The target is a bacterial protein containing a nitrile hydratase beta subunit-like N-terminal domain, and the sequence used may represent only one domain of it.

Target sequence: MPRVHDRGGRPDAGPIDRTERELSPWEKRVDALRGALGSRGLVRADELRRAIEALDPETYEKLSYYERWIAAIEALMIEKGLLTREEIDRKVREDDT

The site is largely helical. It spans target residues P25 to R40, E67 to M77 and E87 to D96, together with loop residues such as L63 and L83. The binder is a 93-residue minibinder.

Starting sequence: SWRQTLEYLAAIIRPVAPDLGAVIAFIAEGPPDEPSPEERERVRRLLREGSPEEALRSYLLGLGVSEEEFERFRREHPRIAETFIDIMEEAAR

Predicted starting complex, target first:
């Protein structure tokens, strides 16, 4: 029983052209991160989809496709207890320069 | 910037997924999209003196990836490894 697609009215996808274009270097790195985490069972496809859908609407509209993946992965790592918001904020302050 | 976010996530994940060392290292510290002239020449030298795969190997070993980690990366993520070779070649142009 699909939860998301039962909201009606939004086709899930058209043709599969989202993966046929050549990815930029940073997009390839994001895809690699997802693949690595998936191979360890830390990020499943269902979990990633749910995390993307849980982004607030302003964030979702502001971010590109792979930026949404980065945001969702961050949220999942916090949810799973692999890192905390304090750790993220500390690292951001340290890398500010 | 999203490059900084990617490097940051990779650095935080490294302790909990240490057996993915080669993948994590290249995700975090691989060639920049805009290489300096010195980095470009270093990558060119690696590509001239070895095959593209040997150049990737030398690059990752320089980041502290072990030989075993590199071989596991090649075996388990062959498409990603090839993609990173392409990134290195682009950085050398």
């Amino acid at each position: 029983m699909p939860r998301v697609h039962d909201r009606g009215g939004r086709p899930d996808a058209g043709p599969i052209d989202r993966t046929e274009r050549e990815l930029s270097p940073w997009e390839k790195r994001v895809d690699a991160l997802r693949g690595a985490l998936g191979s360890r069972g830390l990020v499943r496809a269902d979990e990633l989809r749910r995390a993307i859908e849980a982004l607030d609407p302003e964030t979702y509209e502001k971010l590109s496709y792979y930026e949404r993946w980065i945001a969702a992965i961050e949220a999942l790592m916090i949810e799973k207890g692999l890192l905390t918001r304090e750790e993220i904020d500390r690292k951001v302050r340290e890398d500010d320069t | 910037s999203w490059r900084q976010t990617l490097e940051y996530l990779a650095a935080i994940i490294r302790p909990v997924a240490p057996d993915l060392g080669a993948v994590i290292a290249f995700i975090a510290e691989g060639p920049p999209d805009e290489p300096s002239p010195e980095e470009r020449e270093r990558v060119r030298r690696l590509l001239r003196e070895g095959s593209p795969e040997e150049a990737l190997r030398s690059y990752l070993l320089g980041l502290g990836v072990s030989e075993e980690e590199f071989e596991r990366f090649r075996r388990e993520h062959p498409r990603i490894a090839e993609t990173f070779i392409d990134i290195m070649e682009e950085a050398a142009r």

All structures and binding effects described here are computed, not measured. Each candidate is made from, and compared with, the best design so far, called the template. Changes are always to the binder.

Candidate 1 combines D to L at position 19 with G to L at position 30, both in loops. D19 forms a salt bridge with target R40, and the G30 backbone hydrogen-bonds to target R29. The pair is predicted to weaken binding greatly, and no reliable complex emerges. Leucine cannot pair with a charge and may distort a loop shaped by glycine, but these effects are not separated.

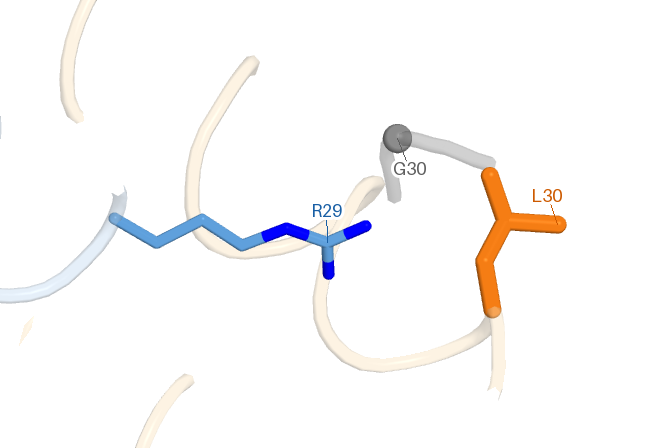
G to L at position 30 near target R29, overlaid on the template's pose, with the old residue gray, the new orange and the target blue. Each close-up shows one of several predicted models, with close polar atoms joined by dashes; the text goes by what most predictions agree on, which may be fewer bonds.

Candidate 2 carries W to K at position 2 and F to E at position 26. W2, in helix 1, lies against target L63, E67 and I70 and hydrogen-bonds to E67; F26, in helix 2, grazes target R29. Predicted affinity falls far below the template's, and the binder's placement becomes uncertain. Exchanging aromatic rings for charges plausibly costs nonpolar packing, at the interface or within the binder.

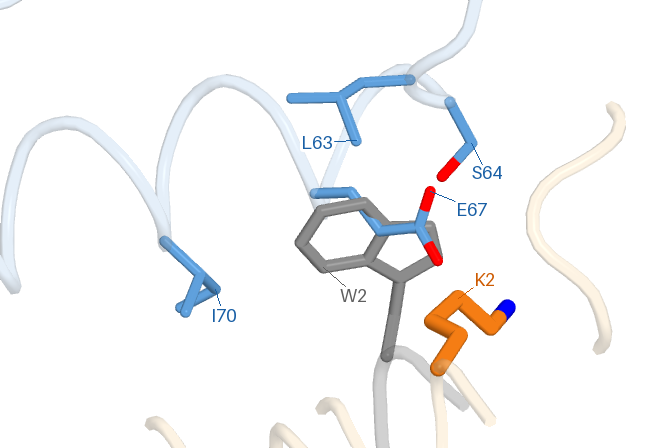
W to K at position 2, with target L63, E67 and I70.

Candidate 3 pairs I to Y at position 27 with D to F at position 33. I27, in helix 2, contacts target L33, while the binder's loop residue D33 meets target P25. This binder is predicted to bind much more weakly than the template. It has no well-defined docking position, so crowding by the larger rings is only a possible explanation.

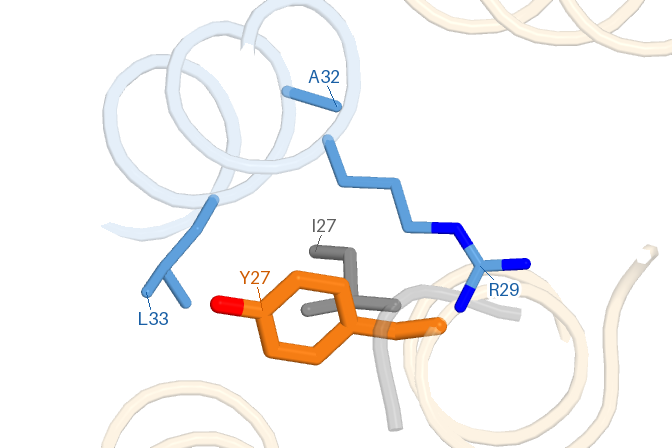
I to Y at position 27, with target R29, A32 and L33.

Candidate 4 introduces G to Q at position 30, whose backbone bonds to target R29, and F to D at position 84, where helix 6 rests on target A32. The combination counts as a large loss in predicted binding, with no dependable pose. A carboxylate probably suits the alanine surface poorly, although losing the glycine may also matter.

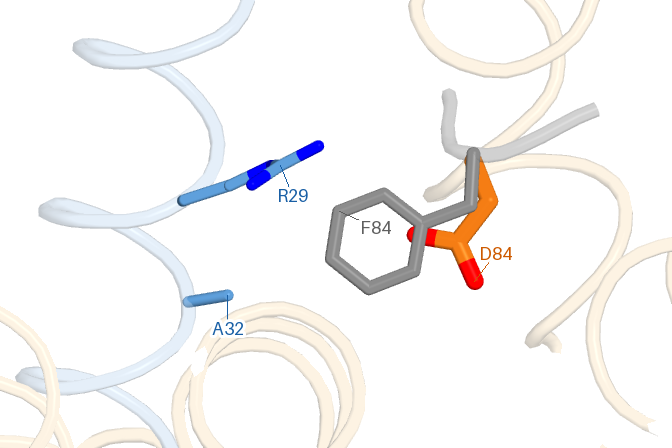
F to D at position 84, overlaid on the template's pose, with target R29 and A32.

Candidate 5 has I to L at position 12, a helix 1 residue touching target L83. In this variant, the modelled interaction is greatly strengthened. L12 reaches target I88 as well as L83. Elsewhere, binder R3 settles against target W26 and no longer sits near the like charge of target R29. Moving the side-chain branch outward probably improves the fit to this nonpolar patch, and leucine also favors helices. Candidate 5 becomes the template.

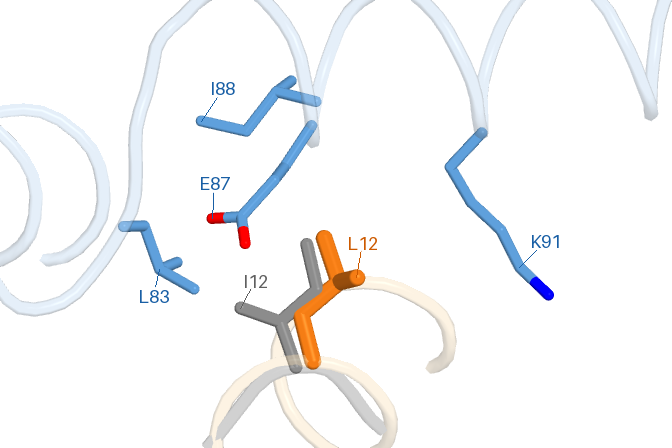
I to L at position 12, with target L83, E87, I88 and K91.

Candidate 6 combines W to Y at position 2 with I to F at position 80. W2 now covers target L63, E67, I70 and A71, and I80, in helix 6, touches target A32 and A36. These changes sharply weaken predicted binding. Y2 keeps the same partners, but F80 retains only A32. The binder shifts, gaining contacts from its E69 to target S39 and R40 while its D33 leaves target P25 and W26. That loss may contribute, though neither change can be singled out.

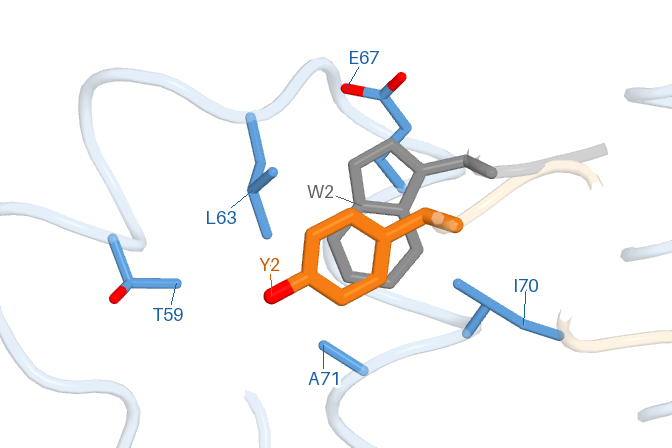
W to Y at position 2, with target L63, E67, I70 and A71.

Candidate 7 carries W to E at position 2, on that same target patch, and I to L at position 87, where helix 6 meets target P25 and K28. Computed affinity decreases relative to the template. L87 preserves both neighbors, whereas E2 loses target I70 and A71 and places an acid beside target E67. Position 2 is thus the likelier cause, though it is not isolated.

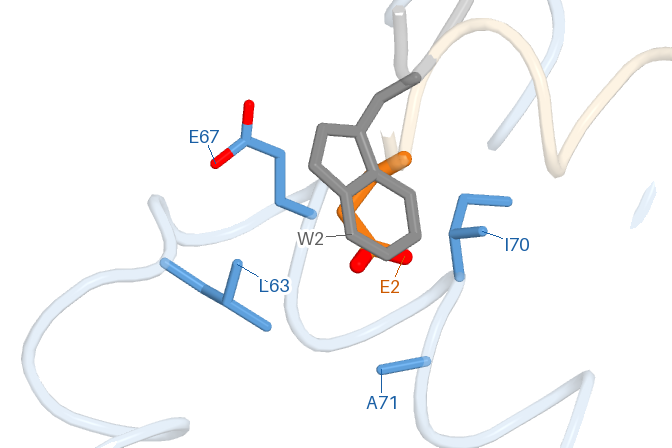
W to E at position 2, with target L63, E67, I70 and A71.

Candidate 8 pairs R to K at position 3, which contacts target W26, with I to R at position 80, which contacts target A32 and A36. This binder is expected to bind more weakly than the template. K3 stays on W26. R80 keeps A32 but trades A36 for target G35, hydrogen-bonding to its backbone, and binder L6 loses target R29. The new bond may not repay the cost of bringing a charge onto a largely nonpolar surface.

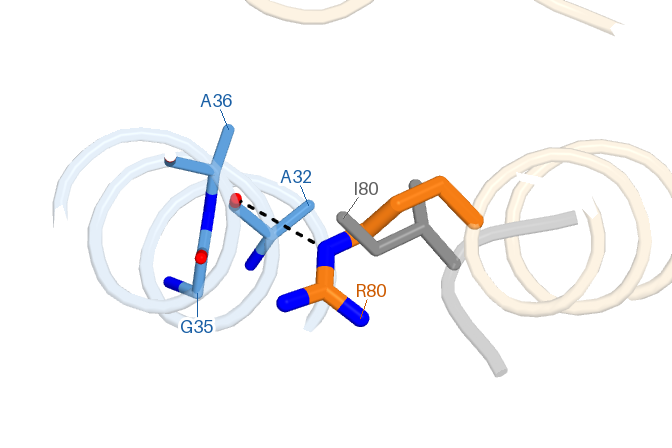
I to R at position 80, with target A32, G35 and A36.

Candidate 9 introduces A to S at position 11, a helix 1 residue without a persistent target contact. The change amounts to a loss in predicted binding. S11 only brushes target K91, which explains little; serine's lower helix propensity may be responsible.

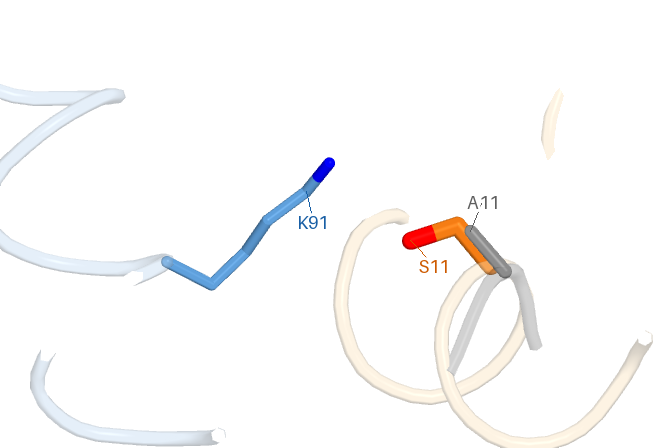
A to S at position 11, with target K91.

Candidate 10 has D to L at position 33. This loop aspartate lies against target P25 and W26 and hydrogen-bonds to the W26 backbone. The computed interaction is greatly weakened in this variant. The leucine touches only P25. A carboxylate can accept a hydrogen bond from an exposed amide at the start of a helix, and leucine's inability to do so probably accounts for the loss.

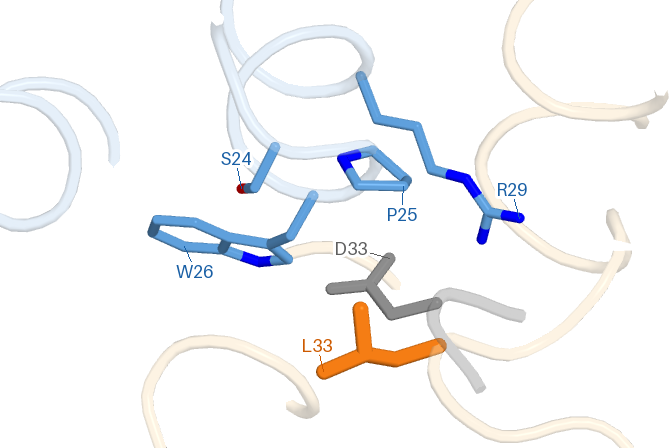
D to L at position 33, with target S24, P25, W26 and R29.

Candidate 11 combines Y to V at position 8 with A to L at position 17. Y8, in helix 1, contacts target K91 and V92, and loop residue A17 lightly touches target R40. Together the changes improve predicted binding. V8 adds target I88, and L17 reaches target L42. Binder Q4 gains a hydrogen bond to target D96, while binder L6 and L9 gain target W26 and I88, respectively. Closer seating of helix 1 and extra loop packing could each contribute. Both changes enter the template.

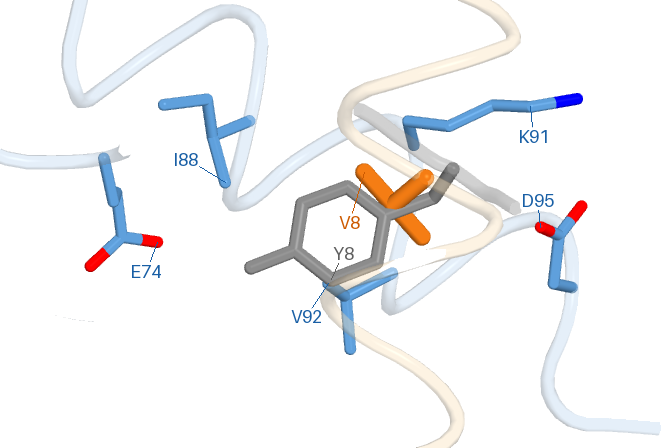
Y to V at position 8, with target I88, K91 and V92.

Candidate 12 carries E to R at position 82, a helix 6 residue with no lasting target contact. Predicted affinity roughly matches that of the template, which is retained. R82 also finds no steady partner, presumably leaving the charge reversal outside the interface.

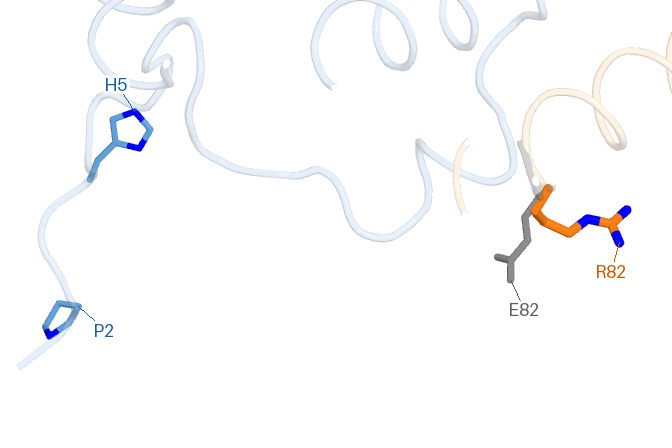
E to R at position 82, with target P2 and H5.

Candidate 13 pairs V to Y at position 8 with L to V at position 12. V8 contacts target I88, K91 and V92, and L12 contacts target L83, E87, I88 and K91. This binder is modelled as binding far more weakly than the template. Y8 loses V92 but gains E87, bonding to its backbone, and V12 reaches only L83. Binder Q4 and L9 lose target D96 and I88, respectively. A bulky ring one turn from a shortened side chain may keep helix 1 from seating evenly.

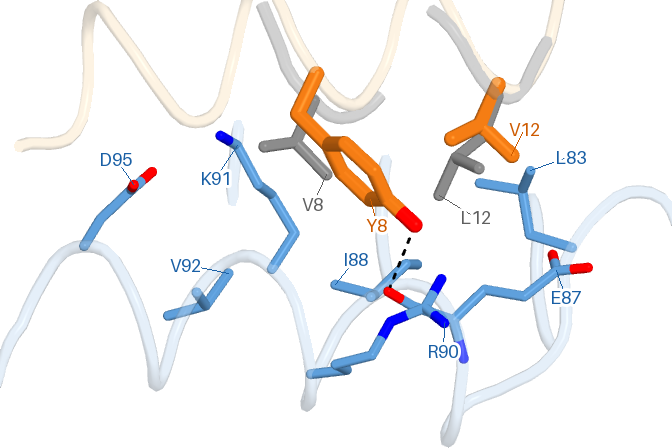
V to Y at position 8 and L to V at position 12, with target L83, E87, I88, K91 and V92.

Candidate 14 introduces E to Q at position 82, where the glutamate has no regular target partner. The change is essentially neutral for predicted binding and is not kept. Q82 likewise makes no stable contact. A salt bridge from binder E76 to target R40 disappears, but so does the like-charge approach of binder R72 to R40, and these effects may offset each other.

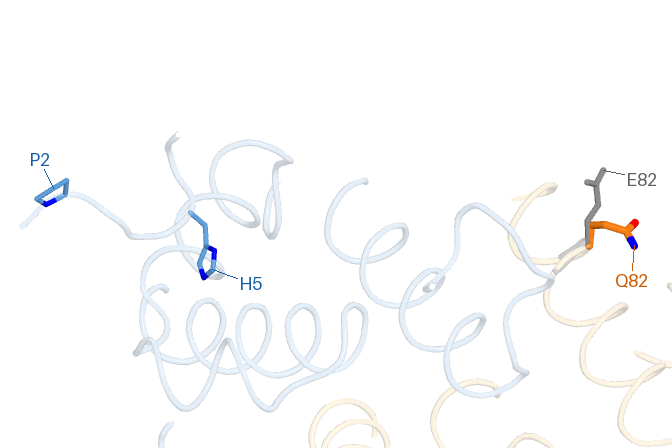
E to Q at position 82, with target P2 and H5.

Candidate 15 has D to R at position 19 and F to E at position 26. D19 pairs with target R40, and F26 makes marginal contact with target R29. The predicted interaction is severely weakened, and the binder cannot be placed reliably. R19 might repel R40. Because F26 contributes so little contact, any harm from replacing it may act through the binder's own fold.

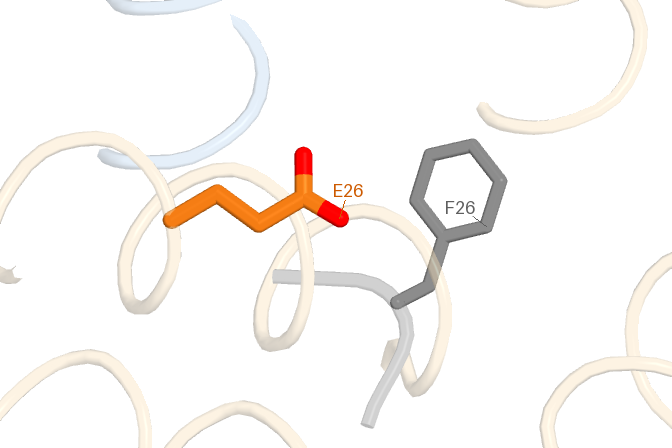
F to E at position 26, overlaid on the template's pose, with no target residue near enough to draw.

Candidate 16 makes one change, F to R at position 84, where the ring rests on target A32. It greatly weakens predicted binding. R84 scarcely reaches A32, suggesting that a flexible, charged side chain cannot replace the nonpolar packing here. The same reasoning fits the aspartate in candidate 4.

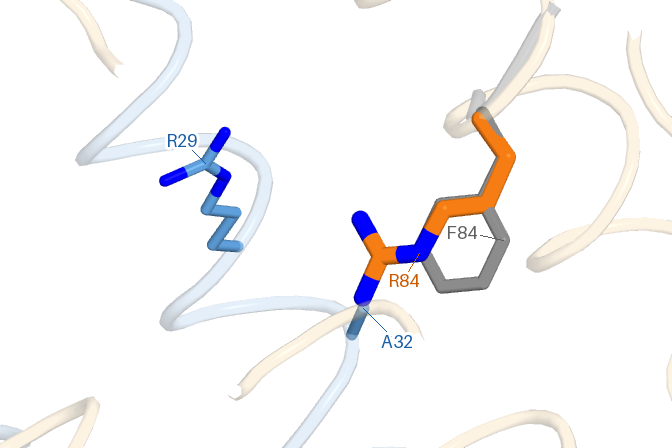
F to R at position 84, with target R29 and A32.

Candidate 17 carries V to N at position 8, replacing a side chain that touches target I88, K91 and V92. Computed affinity is about level with the template's. N8 keeps K91 and hydrogen-bonds to target D95, while binder Q4 loses its bond to target D96. The new polar contact may compensate for what is given up. The template keeps valine.

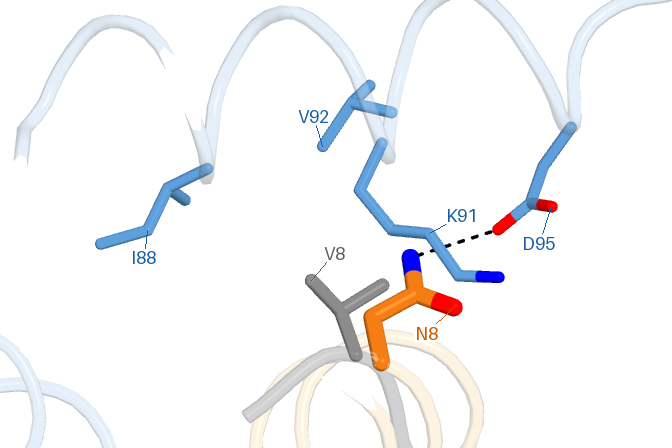
V to N at position 8, with target I88, K91, V92 and D95.

Candidate 18 pairs I to L at position 13 with I to W at position 80. I13, in helix 1, contacts target L37 and M77, and I80 contacts target A32 and A36. This binder is predicted to bind more strongly than the template. L13 adds target L83, and W80 adds target G35. Binder E7 gains a salt bridge to target R29, and binder D33 a hydrogen bond to target S24. Binder L17 moves from target L42 to R40, which loses its salt bridge with binder D19. Broader nonpolar coverage from either change may explain the gain, and both are carried forward.

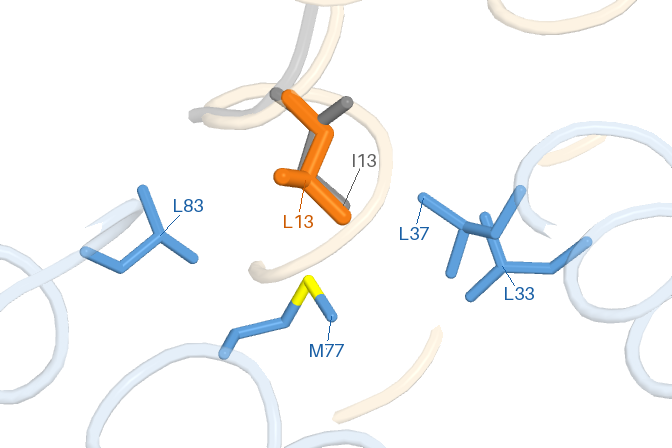
I to L at position 13, with target L33, L37, M77 and L83.

Candidate 19 introduces E to R at position 7 and V to Y at position 8. In helix 1, E7 pairs with target R29, and V8 contacts target I88, K91 and V92. The combination ranks as a large loss in predicted binding. R7 has no steady partner, Y8 loses I88, binder Q4 releases target D96, and binder L6 leaves target W26 and V30. The broken salt bridge and the added bulk may both unsettle the helix.

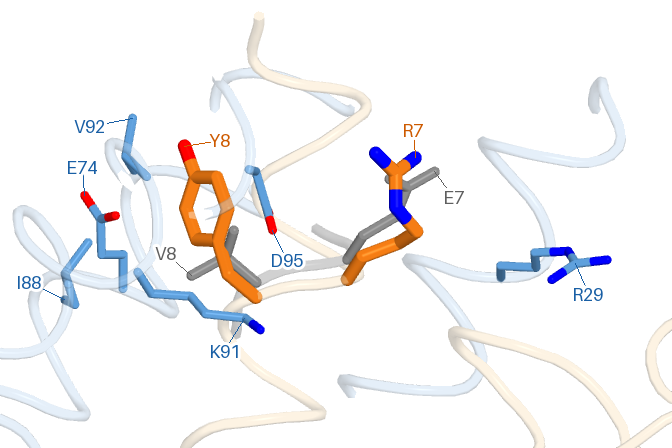
E to R at position 7 and V to Y at position 8, with target R29, I88, K91 and V92.

Candidate 18 is the best design overall, with a confidently modelled interface and far better predicted binding than the start. It carries Y to V at position 8, I to L at positions 12 and 13, A to L at position 17 and I to W at position 80.

Final sequence: SWRQTLEVLAALLRPVLPDLGAVIAFIAEGPPDEPSPEERERVRRLLREGSPEEALRSYLLGLGVSEEEFERFRREHPRWAETFIDIMEEAAR

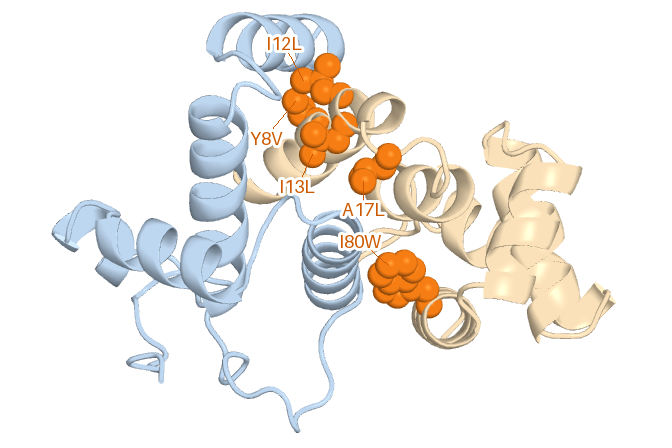
The whole final complex, with the target pale blue, the binder pale orange and side chains that differ from the start as orange spheres.

Against this target, the predictions favor a largely nonpolar face on binder helix 1. W2 covers the patch around target L63 and I70, L6 lies on target W26, V30 and L33, and leucines at positions 9, 12 and 13 together engage target L37, M77, L83 and I88. Leucine at position 12 has the clearest individual support. Position 8 accepts a compact valine or asparagine, and binder Q4 and E7 supply polar partners for target D96 and R29.

On helix 6, the predictions favor large nonpolar side chains over target A32, G35 and A36: phenylalanine at position 84 and, with support only from a paired change, tryptophan at position 80. Binder position 33 is best served by an aspartate that bonds to the target W26 backbone, while the binder backbone at positions 27, 30 and 31 holds target R29. Position 82 tolerates acidic, neutral or basic polar residues.

The changes most directly disfavored are leucine at position 33, arginine at position 84 and, less severely, serine at position 11. Replacing binder W2, D19, F26 or G30, or returning tyrosine to position 8, also accompanies weaker predicted binding, although each is examined only alongside another change.